Engineer: The target is a methylated-DNA-protein-cysteine methyltransferase related protein from the Microgenomates group, and the binder is an antibody Fv.

Target: MTQITNNLFDRVYEIVKKIPKGEIMTYGQVARMIGTRDARRVGQALHANKDKNVPCHRVVFADGTLAPGYAFGGAEEQKKKLLAEGVELEGEKVKMGSRIG

Starting design: VH: DVQLQESGPGLVKPSQSLSLTCSVTGYSITGDYYWSWIRQFPGNKLEWMGYIDGDGGTDFNPSLKSRFSITRDTSKNQFFLKLNSVTTEDTATYYCTRAKDDFDIADFWGQGTSVTVSS VL: DIQLTQTTSSLSASLGDRVTISCRASQDVYFFFNWYQQKPDGTVKLLIYYLSTLHSGVPSRFTASGSGRDYSLAISNLEQEDIATYFCQQVYSDPPTFGGGTKLEIK

Predicted complex (target, then binder):
């Protein structure tokens, strides 16, 4: 049963659509770009996404961990897509660059 | 190494305010993490209370509403909880934690401090 | 609030055993699910986060899985240091909530 369109979810999808091939964002970064600190809402939106044109595979956890519940095939499919796009991984996590802390 | 240590009174009378301090070493509380309070009631039940992040933004458990606040002193690398109008139901062990990210995944915990609310 | 139920409050097992600790959610929480260990002295550590990701420094004999409402933590080759109470946590919806704990004893 369809409810009122969730404006927050639409904003999440618009931000994620803009992530270039070969790049990633974290759930927290997406949240801040839409004016919230609640990464859980971003996670809910991306888990609910049914549009393959939204590159949800380019969103990862802050430590580079992939999403076991990535909607289009879980962490293994997300990993395959990221590798195909040239994203570097260390083991099962995306290499997050030079972050302090 | 990141370490967190709770301090404050172990006994508070009903209707008063509970104030606790978390002292953090090994990482700045203005960094990228979330600094949280979690309490454990008698009988093991854990309750997430809220956080303060590196920019000073806060979010709290709705069950605590206006009774609860978190503040900080960045020069001392400390954050604080204040819980007003306490009752015996606020008797618990209080932990301060570092949340790994915005999902409140606590990857470092203090030792916990026991607080009893009693007349 | 999402309720997490750990039906087994206490569990006894022998050294070397494999044990499974269950946690049931009041709704689907997908991969937004974590496990913590609380030692008898009150010390708490993160074990597993985002459903199945092993936290740094945690032995590989700890594993976790789940789908829908049913989640579990498995401990293989049980050791004395595994005497603890184990808590599940959901972080899918606000507020984050915990299960009631399962106390593991070695006999």
């Amino acid at each position: 049963m369809t409810q009122i369109t969730n404006n927050l979810f639409d904003r999440v999808y618009e931000i994620v659509k803009k992530i270039p091939k070969g790049e990633i964002m974290t759930y927290g970064q997406v949240a801040r770009m839409i004016g919230t600190r609640d990464a859980r809402r971003v996670g809910q939106a991306l888990h609910a996404n049914k549009d393959k044109n939204v590159p949800c595979h380019r969103v990862v956890f802050a430590d580079g961990t992939l999403a076991p519940g990535y909607a289009f095939g879980g962490a293994e499919e997300q990993k395959k897509k990221l590798l195909a796009e040239g994203v570097e991984l260390e083991g099962e996590k995306v290499k997050m660059g030079s972050r302090i802390g | 190494d990141v370490q967190l240590q709770e301090s404050g009174p172990g006994l508070v009378k009903p209707s008063q305010s509970l104030s606790l301090t978390c002292s953090v070493t090994g990482y700045s509380i203005t960094g990228d993490y979330y600094w949280s309070w979690i309490r454990q009631f008698p009988g093991n039940k854990l309750e997430w209370m809220g956080y303060i992040d590196g920019d000073g933004g806060t979010d709290f458990n709705p069950s605590l509403k206006s009774r609860f606040s978190i503040t900080r002193d960045t020069s001392k690398n400390q954050f604080f909880l204040k819980l007003n109008s306490v009752t015996t139901e606020d008797t618990a062990t209080y932990y301060c934690t570092r949340a790994k990210d915005d999902f409140d995944i606590a990857d470092f915990w203090g030792q916990g401090t026991s607080v009893t609310v009693s007349s | 609030d999402i309720q997490l139920t750990q039906t087994t409050s206490s569990l006894s097992a022998s050294l070397g055993d494999r044990v499974t600790i269950s946690c049931r959610a009041s709704q689907d929480v997908y991969f937004f699910f974590n496990w913590y260990q609380q030692k008898p002295d009150g010390t708490v550590k993160l074990l597993i986060y985002y459903l199945s990701t092993l936290h740094s420094g945690v032995p590989s004999r700890f594993t976790a899985s789940g789908s829908g409402r049913d989640y579990s933590l498995a401990i293989s080759n049980l050791e004395q240091e595994d005497i603890a109470t184990y808590f599940c946590q959901q972080v899918y919806s606000d507020p984050p909530t915990f299960g009631g704990g399962t106390k593991l004893e070695i006999k």

How does it sit?

Analyst: Every structure and effect on binding here is computed, not measured. Numbering is sequential along each chain, with H: for heavy, L: for light and no prefix for the target. In CDR-H3, H:F103 rests against Y27, A39, R40 and F61. Light-chain aromatics cover H47, G43, Q44 and the loop from F61 to G69, while aspartates pair with R32, R37 and R40.

Engineer: Does the H:F103R, L:F31H variant bind more tightly than the starting design?

Analyst: No, less tightly, by prediction. It has no reliable pose, so its new contacts are unknown. Arginine puts positive charge where H:F103 meets R40, and histidine is more polar than L:F31, which lies on F61 and A67 through G69. Either could hurt.

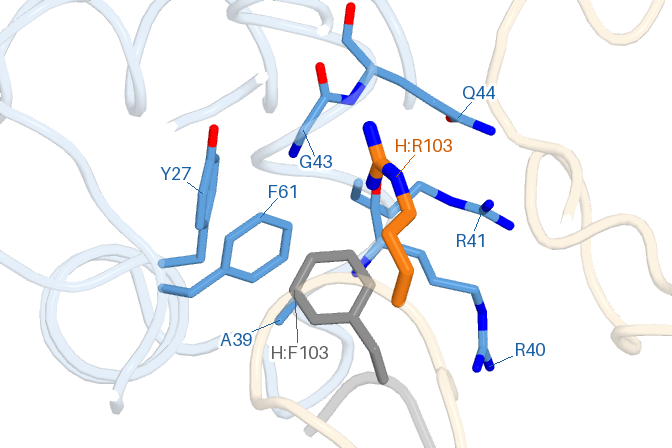
H:F103R near Y27, A39, R40 and F61, with the old side chain gray, the new orange and target residues blue. These views use one predicted model apiece and draw its polar contacts as dashes; the discussion ignores those that don't recur across predictions.

Engineer: Does L:F32I with L:Y50D hold on more tightly?

Analyst: Seemingly not; its predicted grip loosens greatly, and its placement is uncertain. The original rings cover G43, and F61 and T65, respectively. Isoleucine lacks a flat face, and aspartate may be repelled by D63.

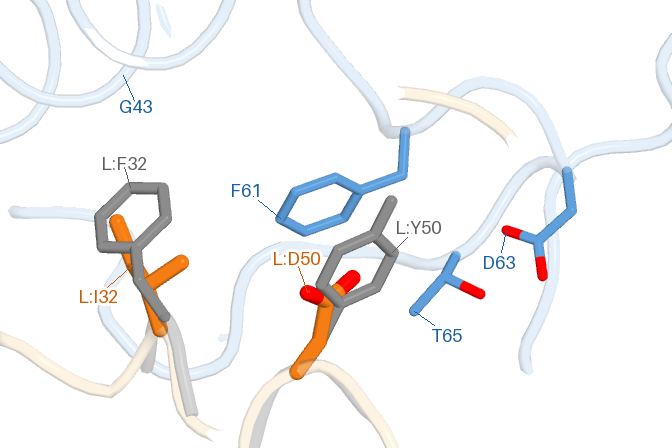
L:Y50D and L:F32I overlaid on the earlier pose, near G43, F61, D63 and T65.

Engineer: Does H:D53T with L:D94Y lose or gain affinity?

Analyst: It loses predicted affinity and has no dependable pose. The aspartates form salt bridges with R37 and R40, respectively. Losing both plausibly outweighs relieving any repulsion between L:D94 and D38.

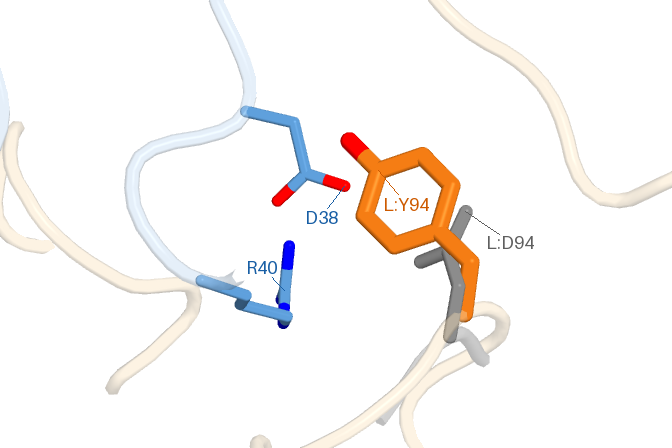
L:D94Y beside D38 and R40.

Engineer: Do H:D102N and L:Y49N help or harm binding?

Analyst: They harm it in the model, leaving the pose unresolved. Neutral asparagine cannot keep the H:D102 salt bridge to R32. It may also be too short to replace framework residue L:Y49, which hydrogen-bonds to D63 and K93.

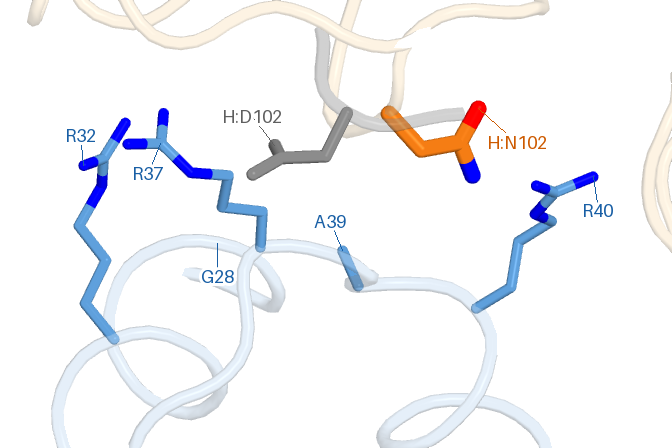
H:D102N near R32, R37 and A39.

Engineer: Does H:D55E with L:Y92N bind more tightly?

Analyst: No, less tightly, as computed, with no trustworthy pose. H:D55 pairs with R37, and glutamate keeps the charge but lengthens the reach. L:Y92 lies against Q44 and shares a backbone hydrogen bond with it; asparagine probably offers less packing.

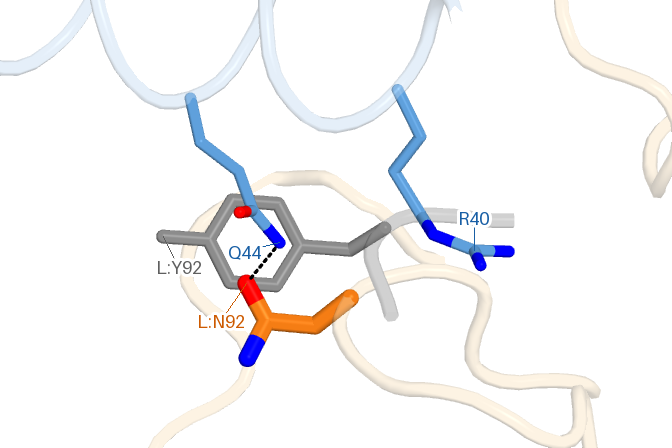
L:Y92N near R40 and Q44.

Engineer: Does H:Y27W with L:Y30K hold on better?

Analyst: Seemingly not; the modelled grip loosens and the pose is unclear. H:Y27, in CDR-H1, has no consistent target contact. L:Y30 leans on H47, so trading that ring for flexible lysine is a possible cause.

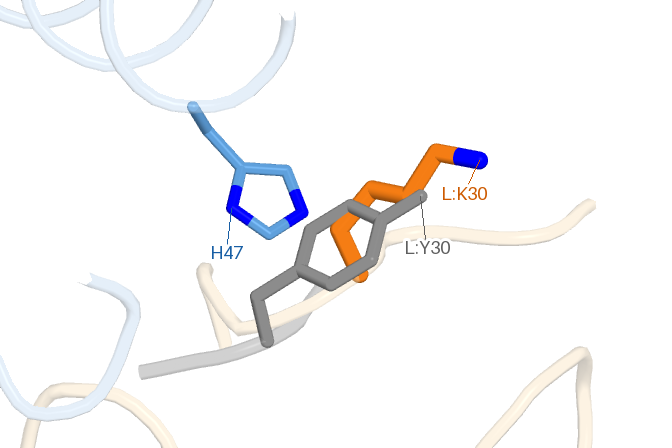
L:Y30K beside H47.

Engineer: Do L:F31L and L:T53N lose or gain affinity?

Analyst: They lose predicted affinity, without a settled pose. Leucine stays hydrophobic but may fit the loop around P68 less well than a flat ring. L:T53, in CDR-L2, only grazes T65 and K93.

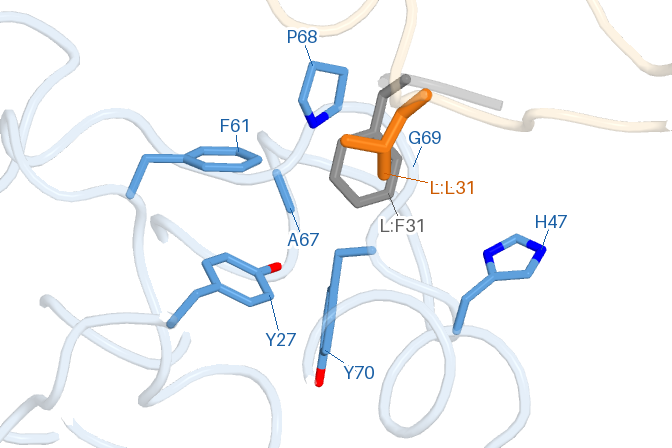
L:F31L near F61, A67, P68 and G69.

Engineer: Do L:Y49H and L:D94W help or harm?

Analyst: They harm computed binding, and no clear pose emerges. Histidine may fall short of the tyrosine's partners, D63 and K93, while tryptophan puts a bulky neutral ring where an acid pairs with R40.

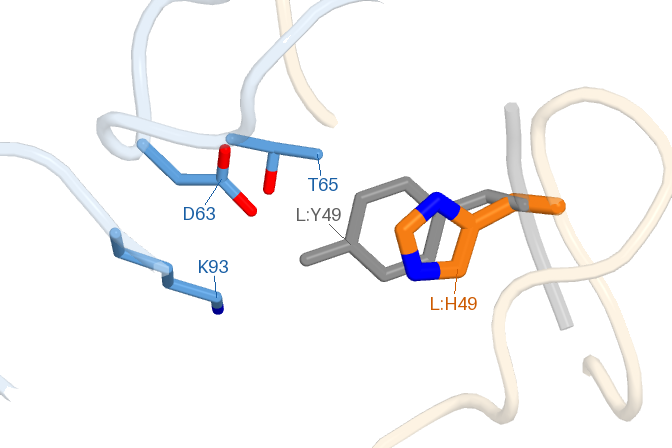
L:Y49H near D63, T65 and K93.

Engineer: Does L:Y30T with L:Y92K bind more tightly?

Analyst: No, less tightly, the prediction says, with the placement in doubt. The rings against H47 and Q44 both go, and lysine near R40 could add repulsion.

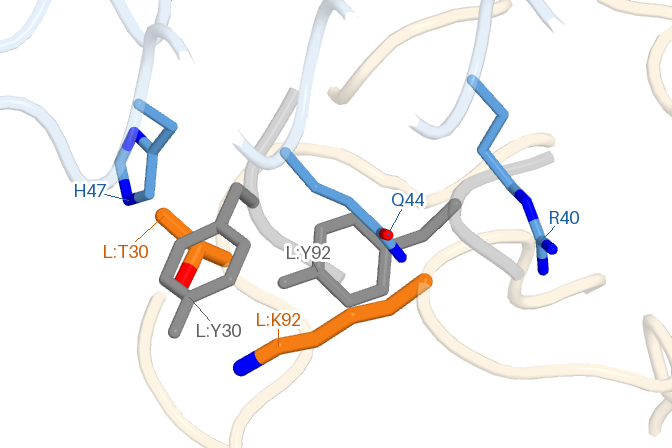
L:Y92K and L:Y30T near R40, Q44 and H47.

Engineer: Does L:Y30H with L:F32Y grip more firmly?

Analyst: Seemingly not; the predicted grip loosens, with no credible pose. Both positions stay aromatic, so the old contacts explain little. Perhaps histidine covers H47 less well, or the added hydroxyl crowds the helix at G43.

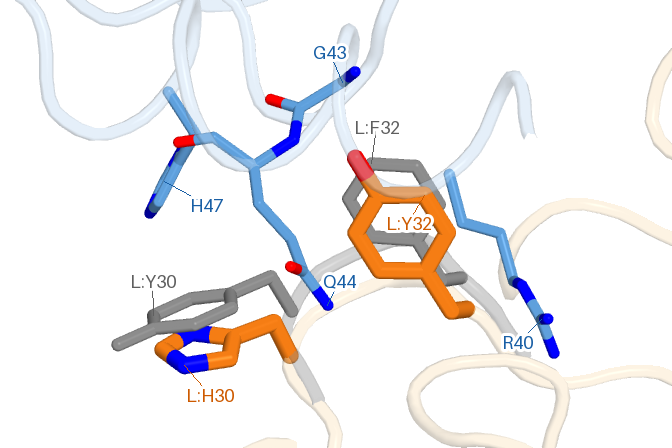
L:F32Y and L:Y30H near G43, Q44 and H47.

Engineer: Do H:D102E and H:D104F lose or gain affinity?

Analyst: They gain a great deal of predicted affinity, making this the incumbent. H:D102 pairs with R32 and touches A39; the longer glutamate instead hydrogen-bonds to the backbone of Y27, G28 and A62, packing against those and A39. Backbone amides suit a carboxylate, so reach may be the advantage. H:F104 swaps a salt bridge with R40 for packing against it, and either mutation may contribute.

Elsewhere, H:F103 gains a backbone hydrogen bond with R40, and L:Y50 reaches P68. The gain comes despite H:D101 nearing the like-charged D63, and despite losing the L:Y49 bond to D63 and the L:D94 bridge to R40.

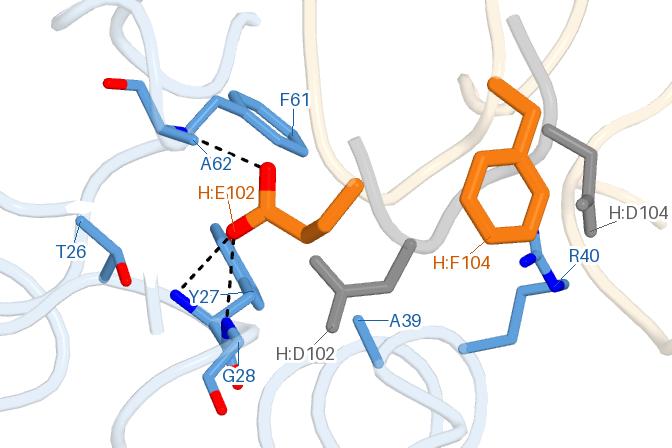
H:D102E and H:D104F near Y27, G28, A39, R40 and A62.

Engineer: On that incumbent, do H:D32I and H:E102Q help or harm?

Analyst: They harm predicted binding severely, leaving no reliable pose. H:D32, in CDR-H1, merely brushes S98 and I100. Glutamine keeps glutamate's length but loses its charge, which could weaken the backbone hydrogen bonds, though the isoleucine may also matter.

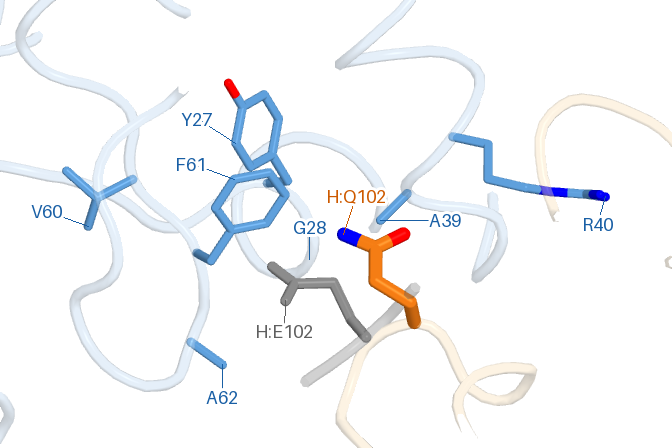
H:E102Q near Y27, G28 and A62.

Engineer: Does H:E102D with L:Y30E bind more tightly than the incumbent?

Analyst: No, less tightly, in the model. Aspartate touches Y27, A39 and F61 but loses the backbone hydrogen bonds, suggesting that charge without reach is insufficient. L:E30 still meets H47. The pose shifts: H:F103 loses its bond with R40 and touches G43, L:F31 leaves F61 and P68 for H47, and H:Y34 bonds to the R37 backbone.

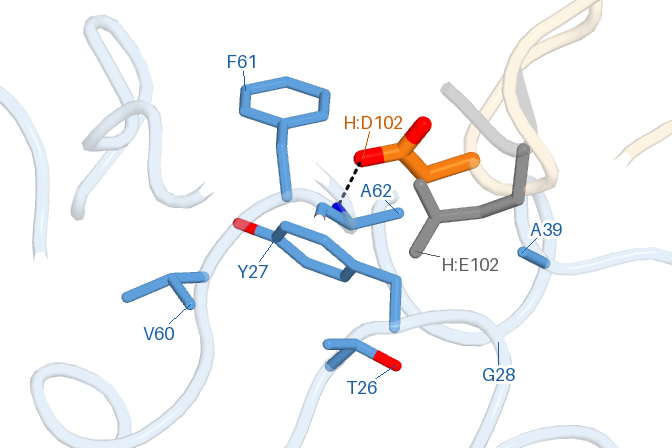
H:E102D near Y27, G28, A39, F61 and A62.

Engineer: Does H:F103W with L:Y50F hold on more tightly?

Analyst: Seemingly not; the computed grip loosens sharply and the pose is undetermined. Tryptophan may overfill the space among Y27, A39, R40 and F61. L:Y50, lying on F61, T65 and P68, also loses its hydroxyl.

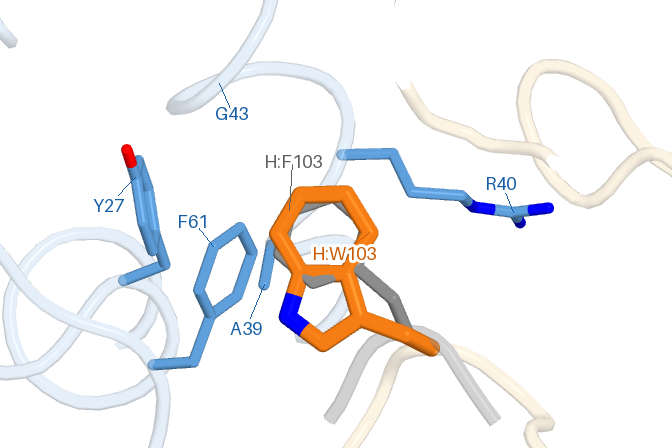
H:F103W among Y27, A39, R40 and F61.

Engineer: Do H:D53H and L:D94W lose or gain affinity?

Analyst: They lose much predicted affinity, with no convincing pose. Histidine forfeits the CDR-H2 aspartate's salt bridge to R37. L:D94 only skims D38 and R40 in the incumbent, but tryptophan might not fit there.

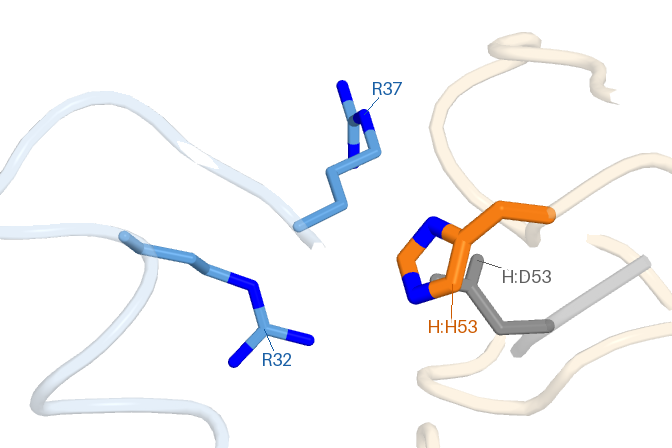
H:D53H near R32 and R37.

Engineer: Do H:F104L and L:F31Y help or harm?

Analyst: They help predicted binding, and this becomes the incumbent. Leucine only grazes R40, where phenylalanine packs against it, while L:P96 regains contact with that arginine. L:Y31 keeps a flat ring on P68 and G69 but leaves F61 and A67. Both positions make less contact, so the contacts don't readily explain the gain, and neither mutation can be credited alone.

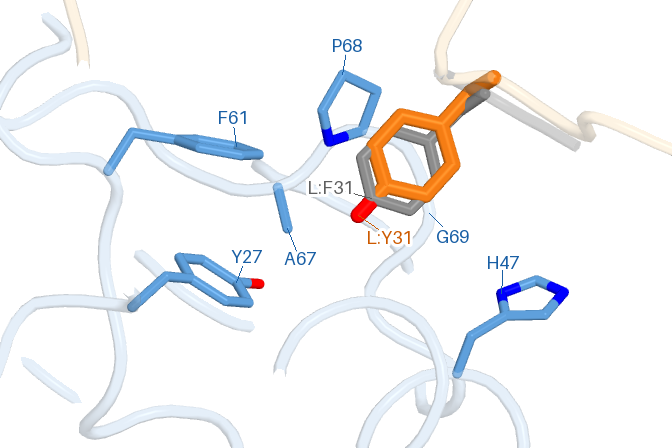
L:F31Y near F61, A67, P68 and G69.

Engineer: Which design is best overall?

Analyst: That one, carrying H:D102E, H:D104L and L:F31Y. It is predicted to bind far better than the start, with moderate confidence in its interface.

Final design: VH: DVQLQESGPGLVKPSQSLSLTCSVTGYSITGDYYWSWIRQFPGNKLEWMGYIDGDGGTDFNPSLKSRFSITRDTSKNQFFLKLNSVTTEDTATYYCTRAKDEFLIADFWGQGTSVTVSS VL: DIQLTQTTSSLSASLGDRVTISCRASQDVYYFFNWYQQKPDGTVKLLIYYLSTLHSGVPSRFTASGSGRDYSLAISNLEQEDIATYFCQQVYSDPPTFGGGTKLEIK

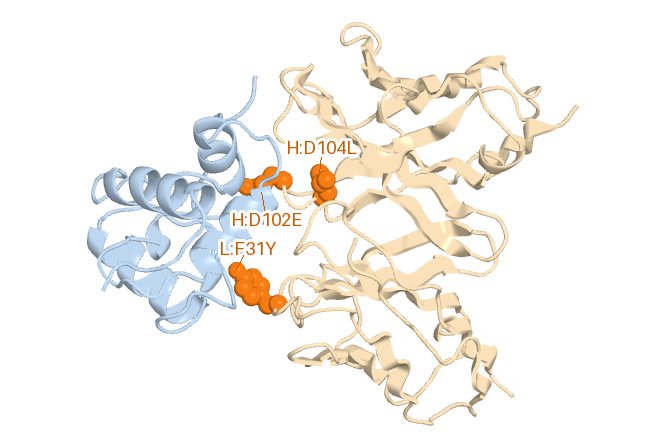
The final complex, with the target pale blue, the binder pale orange and side chains differing from the start as orange spheres.

Engineer: What does this target want from a binder?

Analyst: Mutations come in pairs, so single-position lessons are inferences. The predictions favor glutamate at H:102, reaching the backbone of Y27, G28 and A62, beside phenylalanine at H:103, filling the space by A39, R40 and F61. H:104 can give up its acid for a hydrophobic side chain.

Around that center, they favor light-chain rings: L:Y30 on H47, L:Y31 on P68 and G69, L:F32 on G43 and F61, L:Y50 on F61, T65 and P68, and L:Y92 on Q44. Salt bridges complete the interface, joining H:D53 to R37, L:D94 to R40 and H:K100 to D63.

They argue against shortening or neutralizing H:E102, putting arginine or tryptophan at H:103, trading those rings for small or charged residues, and replacing the aspartates at H:53 and L:94 with neutral or bulky side chains.